Student: The target is a thioredoxin domain-containing protein from unclassified Nitrospirota, possibly just one domain of it. How does the starting minibinder sit on it?

Target sequence: MSDTSVIVRCKNCLTLNRVLQSRLRSKPVCGNCKTVIEVPQEPLWAKAESFDREVAYWPETLLIFFTASLCLHCKIIDPLVRDLALKRTGKLKVMKVDVEADEYLARRFAVTKTPTFIVYRNAVEVIRVDGAPKDKTDLVTWIDNLMGYTSY

Starting binder: SISKRIRKKIAKILDKIVDEIMEENGDDMDPEEILRQLEKRAKEAKKEELGSDDFREVLKRYIMYG

Backbone model:
């Protein structure tokens, strides 16, 4: 039962494609325009000018991770978020926002502390969490629950 | 105010210390223990840096929530 599929949008013609998860790393091509579909595996740095498009065009779960270089909790959480993004390639896209470098996005979302997380599903915000978890027993489980409980 | 270059230099030192703590103790280490070990090791690193006030200010911001 390893032949799960995911929905990915072609960035050239915007057609939605169903791709087998086992074939995501085999450079799948869009069924409509034949352009190679690139599916992010690792977290990407957000850019203010393309942010809305990146949110609008991702049909699955999107995690926005607001971070800063002067932030211990961000430093602790960052590798956990990266591992989650890799593990859930095709189902989860992660975009990071450096609040020190991108004052526009930080101000737009009223981010006053880091880390801050916003989760979108099909371009709709479904949850926002300001700050690190209050339960400190398992950060990986906390992040995973954030993703699991926002699947609505 | 602290120059951006000096701030980045100190931030890299702090990041390296945290990387070492996490590598030595595993990914499930309590964040409060990481903070405690960071403060201890950072005091030792401060001896080697110019502008000890700068180091203290950057460390304060680094460990501050938000």
């Amino acid at each position: 039962m390893s032949d799960t599929s995911v929905i990915v949008r072609c960035k050239n013609c915007l057609t939605l494609n169903r791709v087998l998860q086992s074939r995501l790393r085999s450079k799948p091509v869009c069924g409509n325009c034949k352009t190679v579909i690139e599916v992010p595996q690792e977290p990407l740095w957000a850019k203010a000018e393309s942010f809305d498009r990146e949110v609008a065009y991702w049909p699955e779960t999107l995690l926005i991770f607001f971070t800063a270089s002067l932030c211990l909790h961000c430093k602790i959480i960052d590798p956990l978020v990266r591992d989650l993004a890799l593990k859930r390639t095709g189902k989860l896209k992660v975009m990071k926002v450096d609040v020190e470098a991108d004052e526009y996005l930080a101000r737009r979302f009223a981010v006053t502390k880091t880390p801050t997380f916003i989760v979108y599903r099909n371009a709709v915000e479904v949850i926002r969490v300001d700050g690190a978890p209050k339960d400190k027993t398992d950060l990986v489980t906390w992040i995973d629950n954030l993703m699991g409980y926002t699947s609505y | 105010s602290i120059s951006k270059r000096i701030r980045k230099k100190i931030a890299k030192i702090l990041d390296k210390i945290v990387d070492e703590i996490m590598e030595e103790n595993g990914d499930d280490m309590d964040p409060e223990e990481i903070l405690r070990q960071l403060e201890k090791r950072a005091k030792e690193a401060k001896k080697e840096e110019l502008g000890s006030d700068d180091f203290r200010e950057v460390l304060k911001r680094y460990i501050m929530y938000g």

Tutor: Its three helices gather around the target's Leu70, Leu72, Lys75 and Ile76. The binder's Val18, Leu35, Leu38 and Tyr62 surround Leu72, its Met22 and Ile34 cover Ile76, and its Arg7, Arg61 and Tyr62 meet Leu70. Binder Asp19 forms a salt bridge with target Lys75. All structures and binding effects here, however believable, are computed rather than measured.

Student: What does Ala11→Met do in the binder's first helix?

Tutor: This variant comes out far behind the start in the prediction. Ala11 only grazes the target's Leu70, and with methionine the binder finds no reliable placement. There may be too little room for a long side chain.

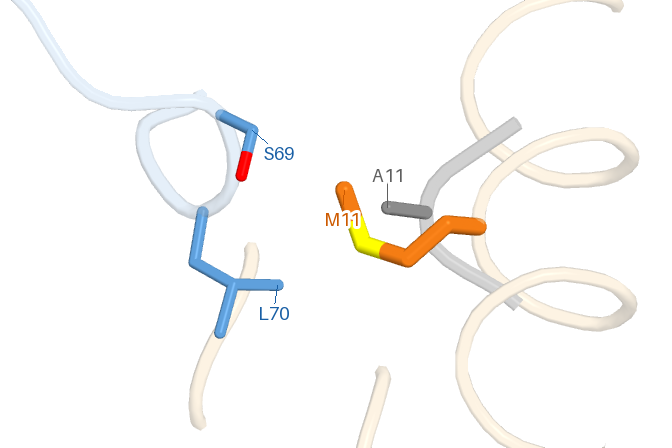
Ala11→Met near Ser69 and Leu70, with the old side chain gray, the new one orange and target residues blue. Here and below, any dashes link polar atoms that lie close in one sampled model; the text counts only contacts that most of the models share.

Student: And Met22→Leu with Tyr62→Val?

Tutor: Predicted binding is greatly reduced. Met22 originally covers target Ile76, while Tyr62 lies against Leu70 and Leu72 and shares a backbone hydrogen bond with Leu72. The variant has no dependable pose. Valine offers much less surface than tyrosine, but either change could be responsible.

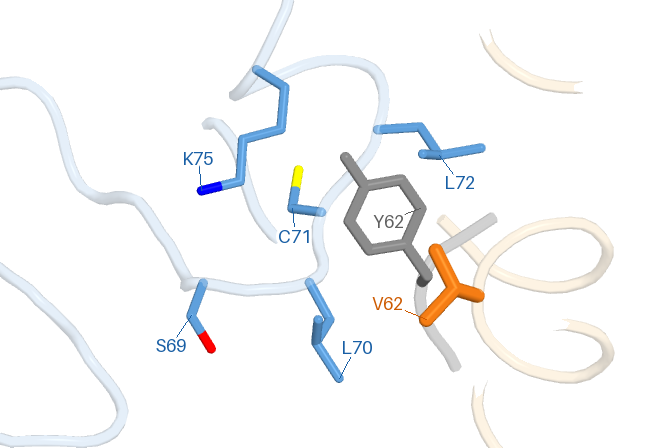
Tyr62→Val beside the target's Leu70, Cys71 and Leu72.

Student: What about Glu32→Asp and Leu38→Val in the second helix?

Tutor: They fall far behind in the prediction, with no convincing complex. Glu32 has no steady target contact to lose, whereas Leu38 touches target Leu72. The shorter valine may leave a hydrophobic gap, though both replacements also suit helices less well.

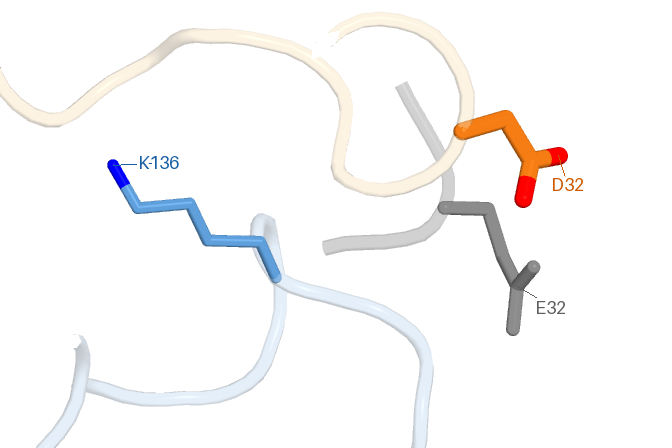
Glu32→Asp near the target's Lys136.

Student: How does Tyr62→Arg fare in the third helix?

Tutor: Predicted binding drops sharply, and the binder's placement becomes uncertain. A flexible, charged side chain is probably a poor substitute for a ring lying against the target's Leu70 and Leu72.

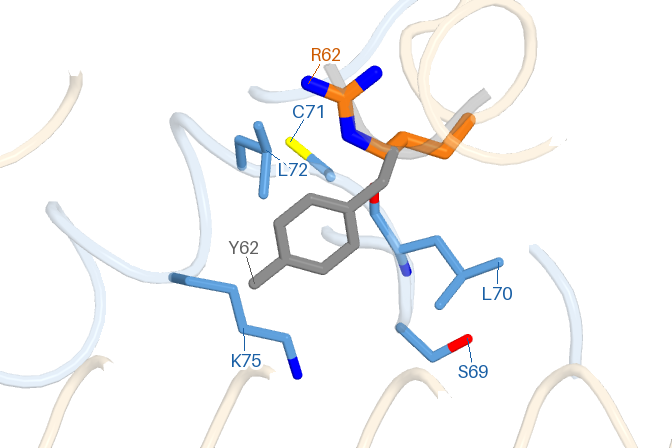
Tyr62→Arg beside the target's Leu70 and Leu72.

Student: What happens with Val58→Ile?

Tutor: It comes out far behind in the prediction. Val58 just brushes target Leu70, yet one extra carbon leaves no trustworthy pose. Such a faint contact does not explain so large an effect.

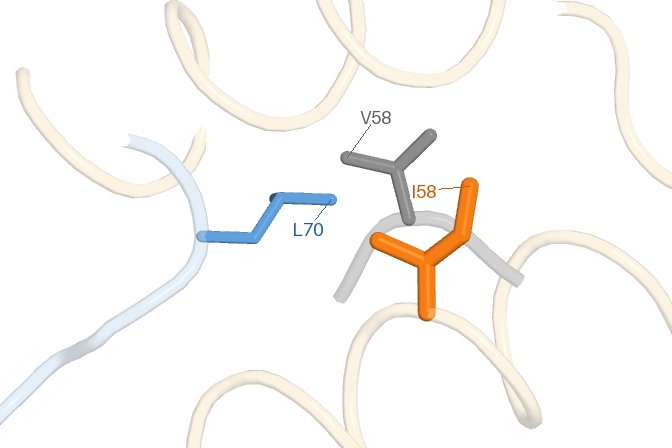
Val58→Ile near the target's Leu70.

Student: And Asp15→Met together with Arg61→Glu?

Tutor: Predicted binding is reduced. Where Asp15 touches target Lys75, methionine also reaches Leu70, Cys71 and Leu72, but Glu61 loses arginine's contact with Leu70. The binder shifts: its Pro31 and Leu35 gain Ile76, while Arg7 leaves Leu70 and Met22 leaves Ile76. Wider contact at one position need not improve the whole fit.

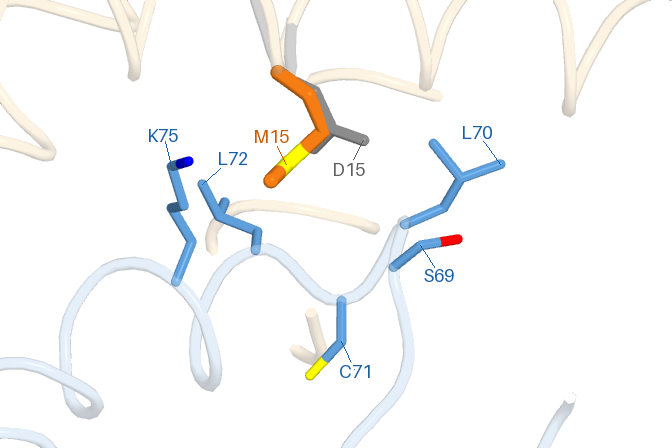
Asp15→Met by target Leu70, Leu72 and Lys75, with the old binder overlaid on the new pose.

Student: What comes of Val18→Glu and Gly66→Glu?

Tutor: The pair lands far behind in the prediction, without a credible pose. Val18 normally nestles against target Leu72 and Lys75, and terminal Gly66 makes a backbone hydrogen bond with Thr114. Burying a charge beside Leu72 could be costly, though the two changes cannot be separated.

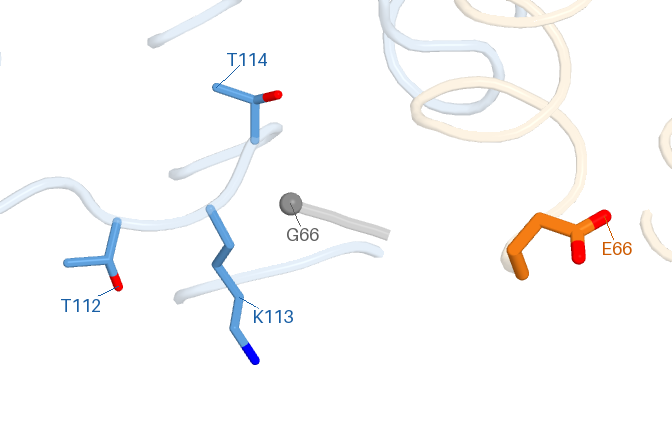
Gly66→Glu near target Lys113 and Thr114, with the variant overlaid on the earlier pose.

Student: Suppose Tyr62→Trp is combined with Tyr65→Phe?

Tutor: Predicted binding is heavily reduced. The tyrosines meet the target's Leu70 and Leu72, and its Lys113, respectively; their replacements yield no settled arrangement. Keeping both positions aromatic is not enough, perhaps because ring size or the hydroxyls matter.

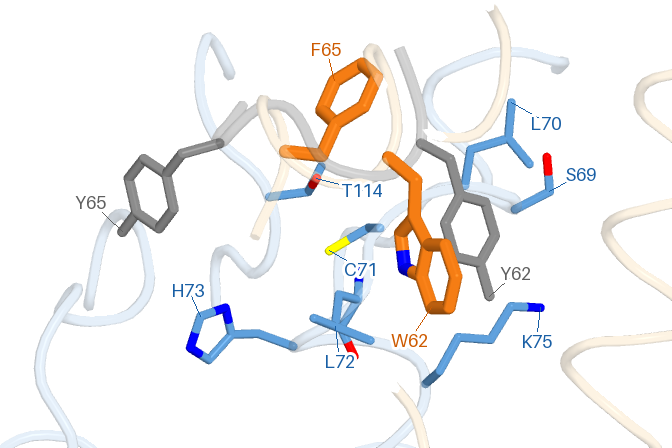
Tyr62→Trp and Tyr65→Phe near the target's Leu70, Leu72, His73 and Thr114.

Student: What about Tyr62→Phe alone?

Tutor: That too is far behind in the prediction, with no reliable pose. Only the hydroxyl is removed, and tyrosine's hydrogen bond to target Leu72 uses the backbone, so the contacts do not explain it. The position seems to need tyrosine specifically.

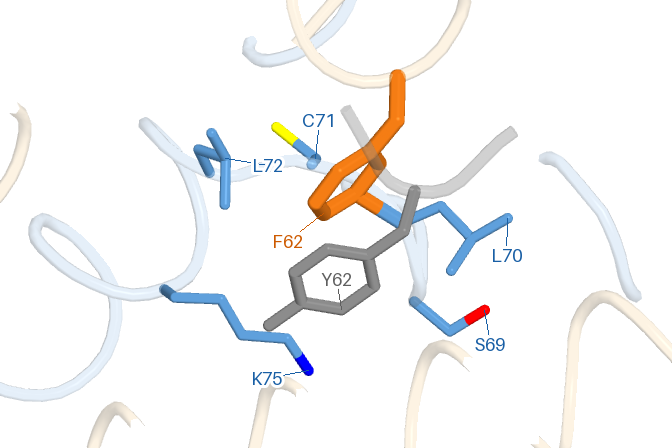
Tyr62→Phe beside the target's Leu70 and Leu72.

Student: How does Pro31→Phe do, early in the second helix?

Tutor: It comes out ahead in the prediction and becomes the current lead. Proline only skims the target's His73, Ile76, Lys136 and Leu139, while phenylalanine rests firmly against His73, Ile76 and Lys134. The larger ring plausibly fills space that proline leaves open.

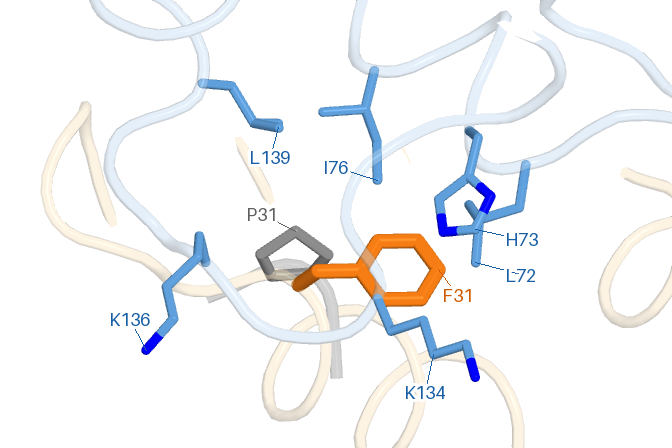
Pro31→Phe among the target's His73, Ile76 and Lys134.

Student: With Phe31 carried forward, what do Ala11→Gly and Asp30→Gly do?

Tutor: Predicted binding is essentially unchanged, so neither is kept. Gly11, like alanine, grazes target Leu70. Loop residue Asp30 has no steady contact, and glycine there only brushes Asp135, Lys136 and Thr137. Neither original side chain seems to contribute much.

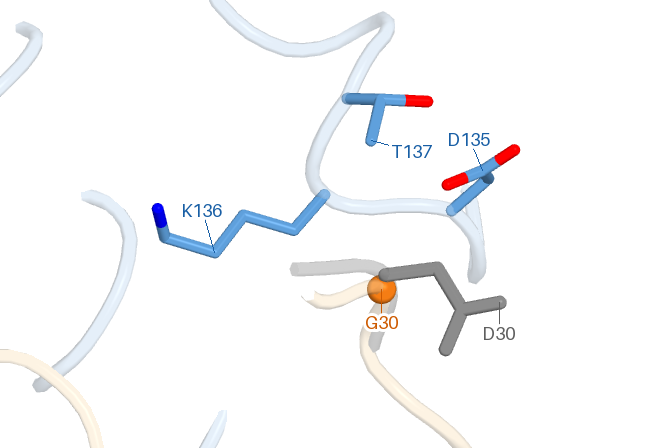
Asp30→Gly near the target's Asp135, Lys136 and Thr137.

Student: And Asp15→Lys?

Tutor: It trails the current lead by a wide margin in the prediction. Asp15 lies against target Lys75, and with lysine no dependable complex emerges. Repulsion between the positive charges is a likely contributor.

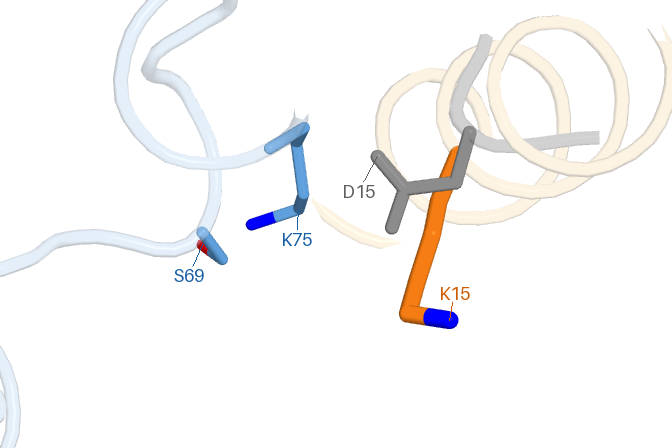
Asp15→Lys near the target's Ser69 and Lys75.

Student: What is the effect of Ile34→Phe in the second helix?

Tutor: Predicted binding is greatly reduced. The ring keeps isoleucine's contact with target Ile76 and adds Leu72, but the binder's Arg7, Val18 and Met22 lose Leu70, Leu72 and Ile76, respectively. The extra bulk may pry the first helix away.

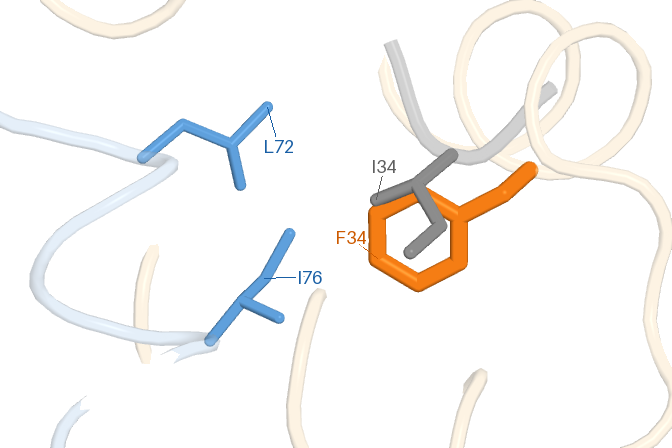
Ile34→Phe beside the target's Leu72 and Ile76.

Student: How about Arg7→Tyr in the first helix?

Tutor: The prediction puts it far behind. Arginine lies against target Leu70, which tyrosine hardly reaches, and the binder's Leu35 and Arg61 lose Leu72 and Leu70, respectively. Arginine's long, flexible chain may follow this surface better than a rigid ring.

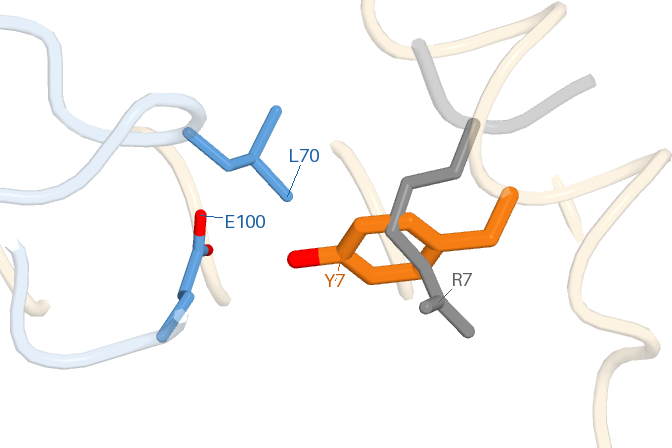
Arg7→Tyr near the target's Leu70 and Glu100.

Student: What follows from Asp19→Asn with Tyr65→Arg?

Tutor: Predicted binding is reduced. Neutral Asn19 gives up the salt bridge to target Lys75, and position 65 trades its Lys113 contact for backbone hydrogen bonding with His73. The binder shifts, letting Asp15 pair with Lys75 but taking Phe31 off His73 and Val18 off Leu72. The new bonds apparently do not compensate.

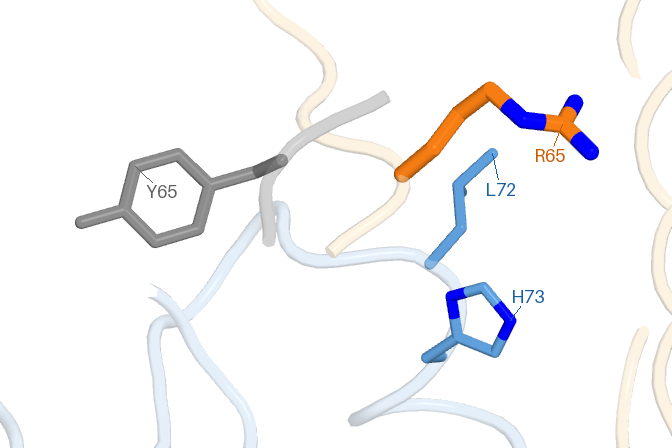
Tyr65→Arg by target Leu72 and His73, with the old binder overlaid on the new pose.

Student: And Leu35→Ile with Gly66→Phe?

Tutor: The prediction has them about level with the current lead, which stays. Ile35 preserves the contact with target Leu72, and Phe66 leans on Lys113, which glycine only skims in the lead. Binder Ile34 gains Leu72 and Tyr62 gains Cys71, while Leu38 loses Leu72, so gains and losses may cancel.

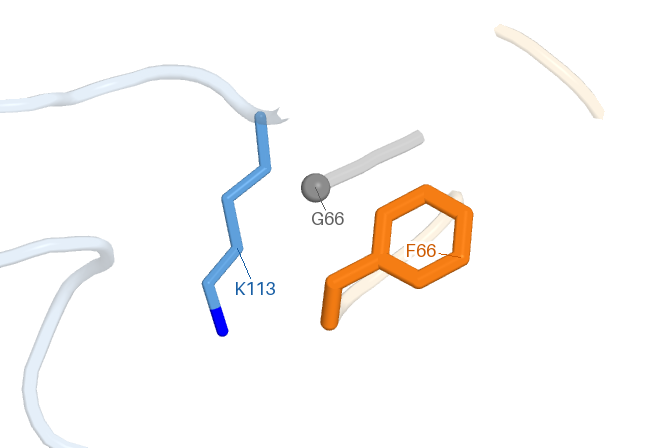
Gly66→Phe by target Lys113, with the old binder overlaid on the new pose.

Student: What about Arg7→Leu with Leu35→Phe?

Tutor: This variant comes out behind in the prediction. Phe35 holds on to target Leu72 and adds His73, but Leu7 scarcely meets Leu70. That echoes the contact lost with tyrosine at 7, although Phe35 may also contribute.

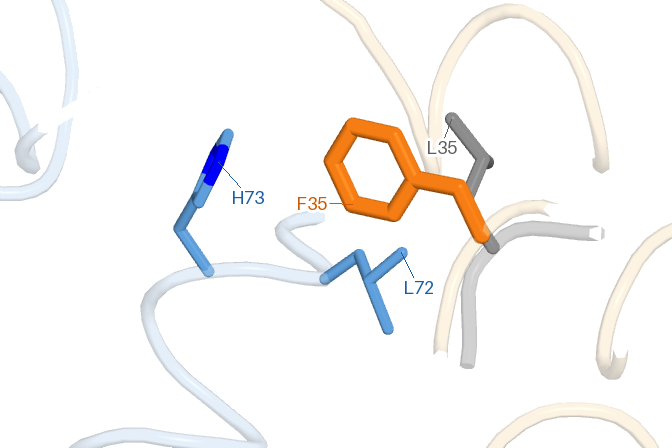
Leu35→Phe beside the target's Leu72 and His73.

Student: How do Met29→Leu and Glu32→Gln fare?

Tutor: Predicted binding is improved, making this the current lead. Loop residue Met29 has no steady contact, whereas Leu29 touches target Leu80 and hydrogen-bonds through backbone atoms with Asp138 and Leu139. Glu32 only grazes Lys134; Gln32 bonds to its backbone and rests against Asp135, perhaps helped by losing the negative charge. Binder Met64 also gains a hydrogen bond with Lys134. In exchange, Phe31 leaves Ile76, and binder Asp28 approaches the like-charged Asp138. The credit belongs to the pair.

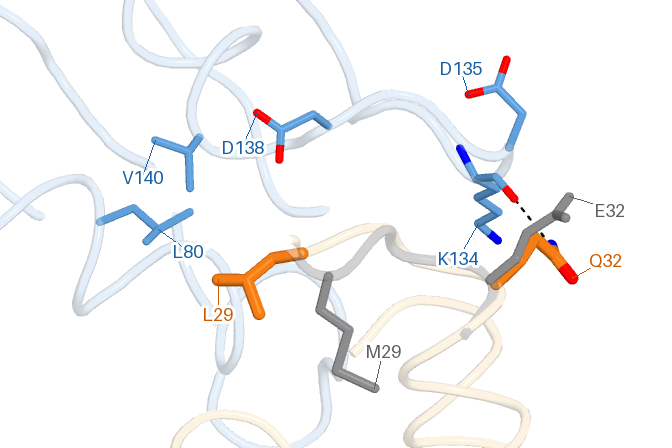
Met29→Leu and Glu32→Gln by target Leu80, Lys134, Asp135 and Asp138, with the old binder overlaid on the new pose.

Student: Keeping both, what does Ile34→Ala do?

Tutor: It falls behind in the prediction. Alanine still touches target Ile76, but the binder shifts. Its Ile10 and Leu14 gain Leu70 and Leu72, while Val18 leaves Leu72 and Asp19 loses its salt bridge to Lys75. Since phenylalanine also disturbs the first helix's contacts, isoleucine's intermediate size seems to keep the binder seated.

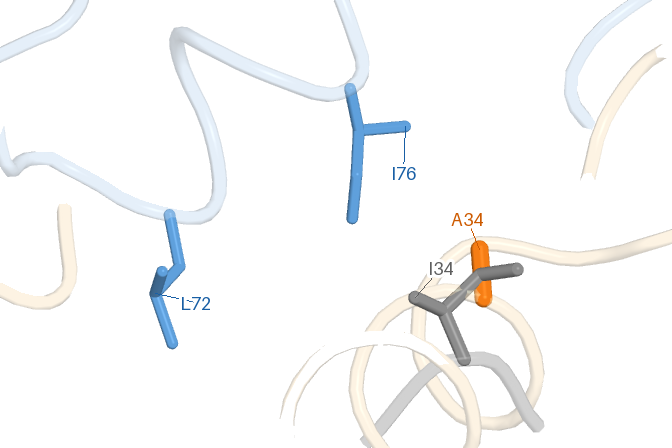
Ile34→Ala beside the target's Leu72 and Ile76.

Student: Which design is best overall?

Tutor: The one carrying Met29→Leu, Pro31→Phe and Glu32→Gln. It comes out far ahead of the start in the prediction, with a confidently modelled interface.

Final binder: SISKRIRKKIAKILDKIVDEIMEENGDDLDFQEILRQLEKRAKEAKKEELGSDDFREVLKRYIMYG

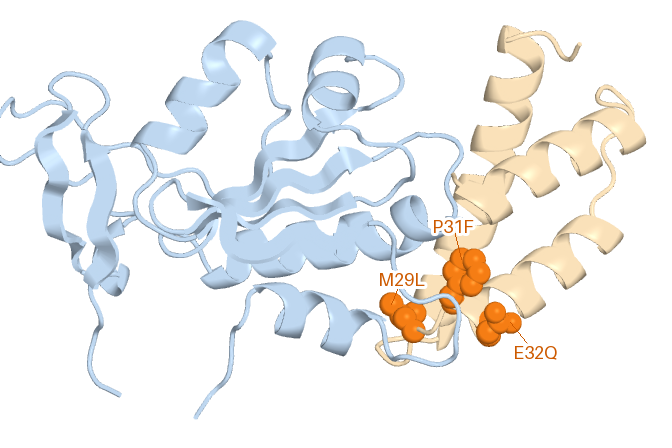
The final complex, with the target pale blue, the binder pale orange and side chains differing from the start as orange spheres.

Student: So what does this target want from a binder?

Tutor: The predictions favor a snug hydrophobic cover for its Leu70, Leu72 and Ile76: tyrosine at binder position 62, isoleucine at 34, and the nonpolar Val18, Met22, Leu35 and Leu38, although those four are only changed in pairs. They favor arginine at 7 along Leu70, and aspartates at 15 and 19 beside Lys75.

The predicted gains come where the loop enters the binder's second helix. Phe31 ends up against the target's Leu72, His73 and Lys134, while nonpolar Leu29 and neutral, polar Gln32 together extend the interface to Leu80 and the stretch from Lys134 to Leu139.

The predictions argue against extra bulk at binder positions 11, 34 and 58, shrinking Ile34, placing a positive charge at 15, or replacing Tyr62, even with phenylalanine. They disfavor adding local contacts when that unseats the binder elsewhere.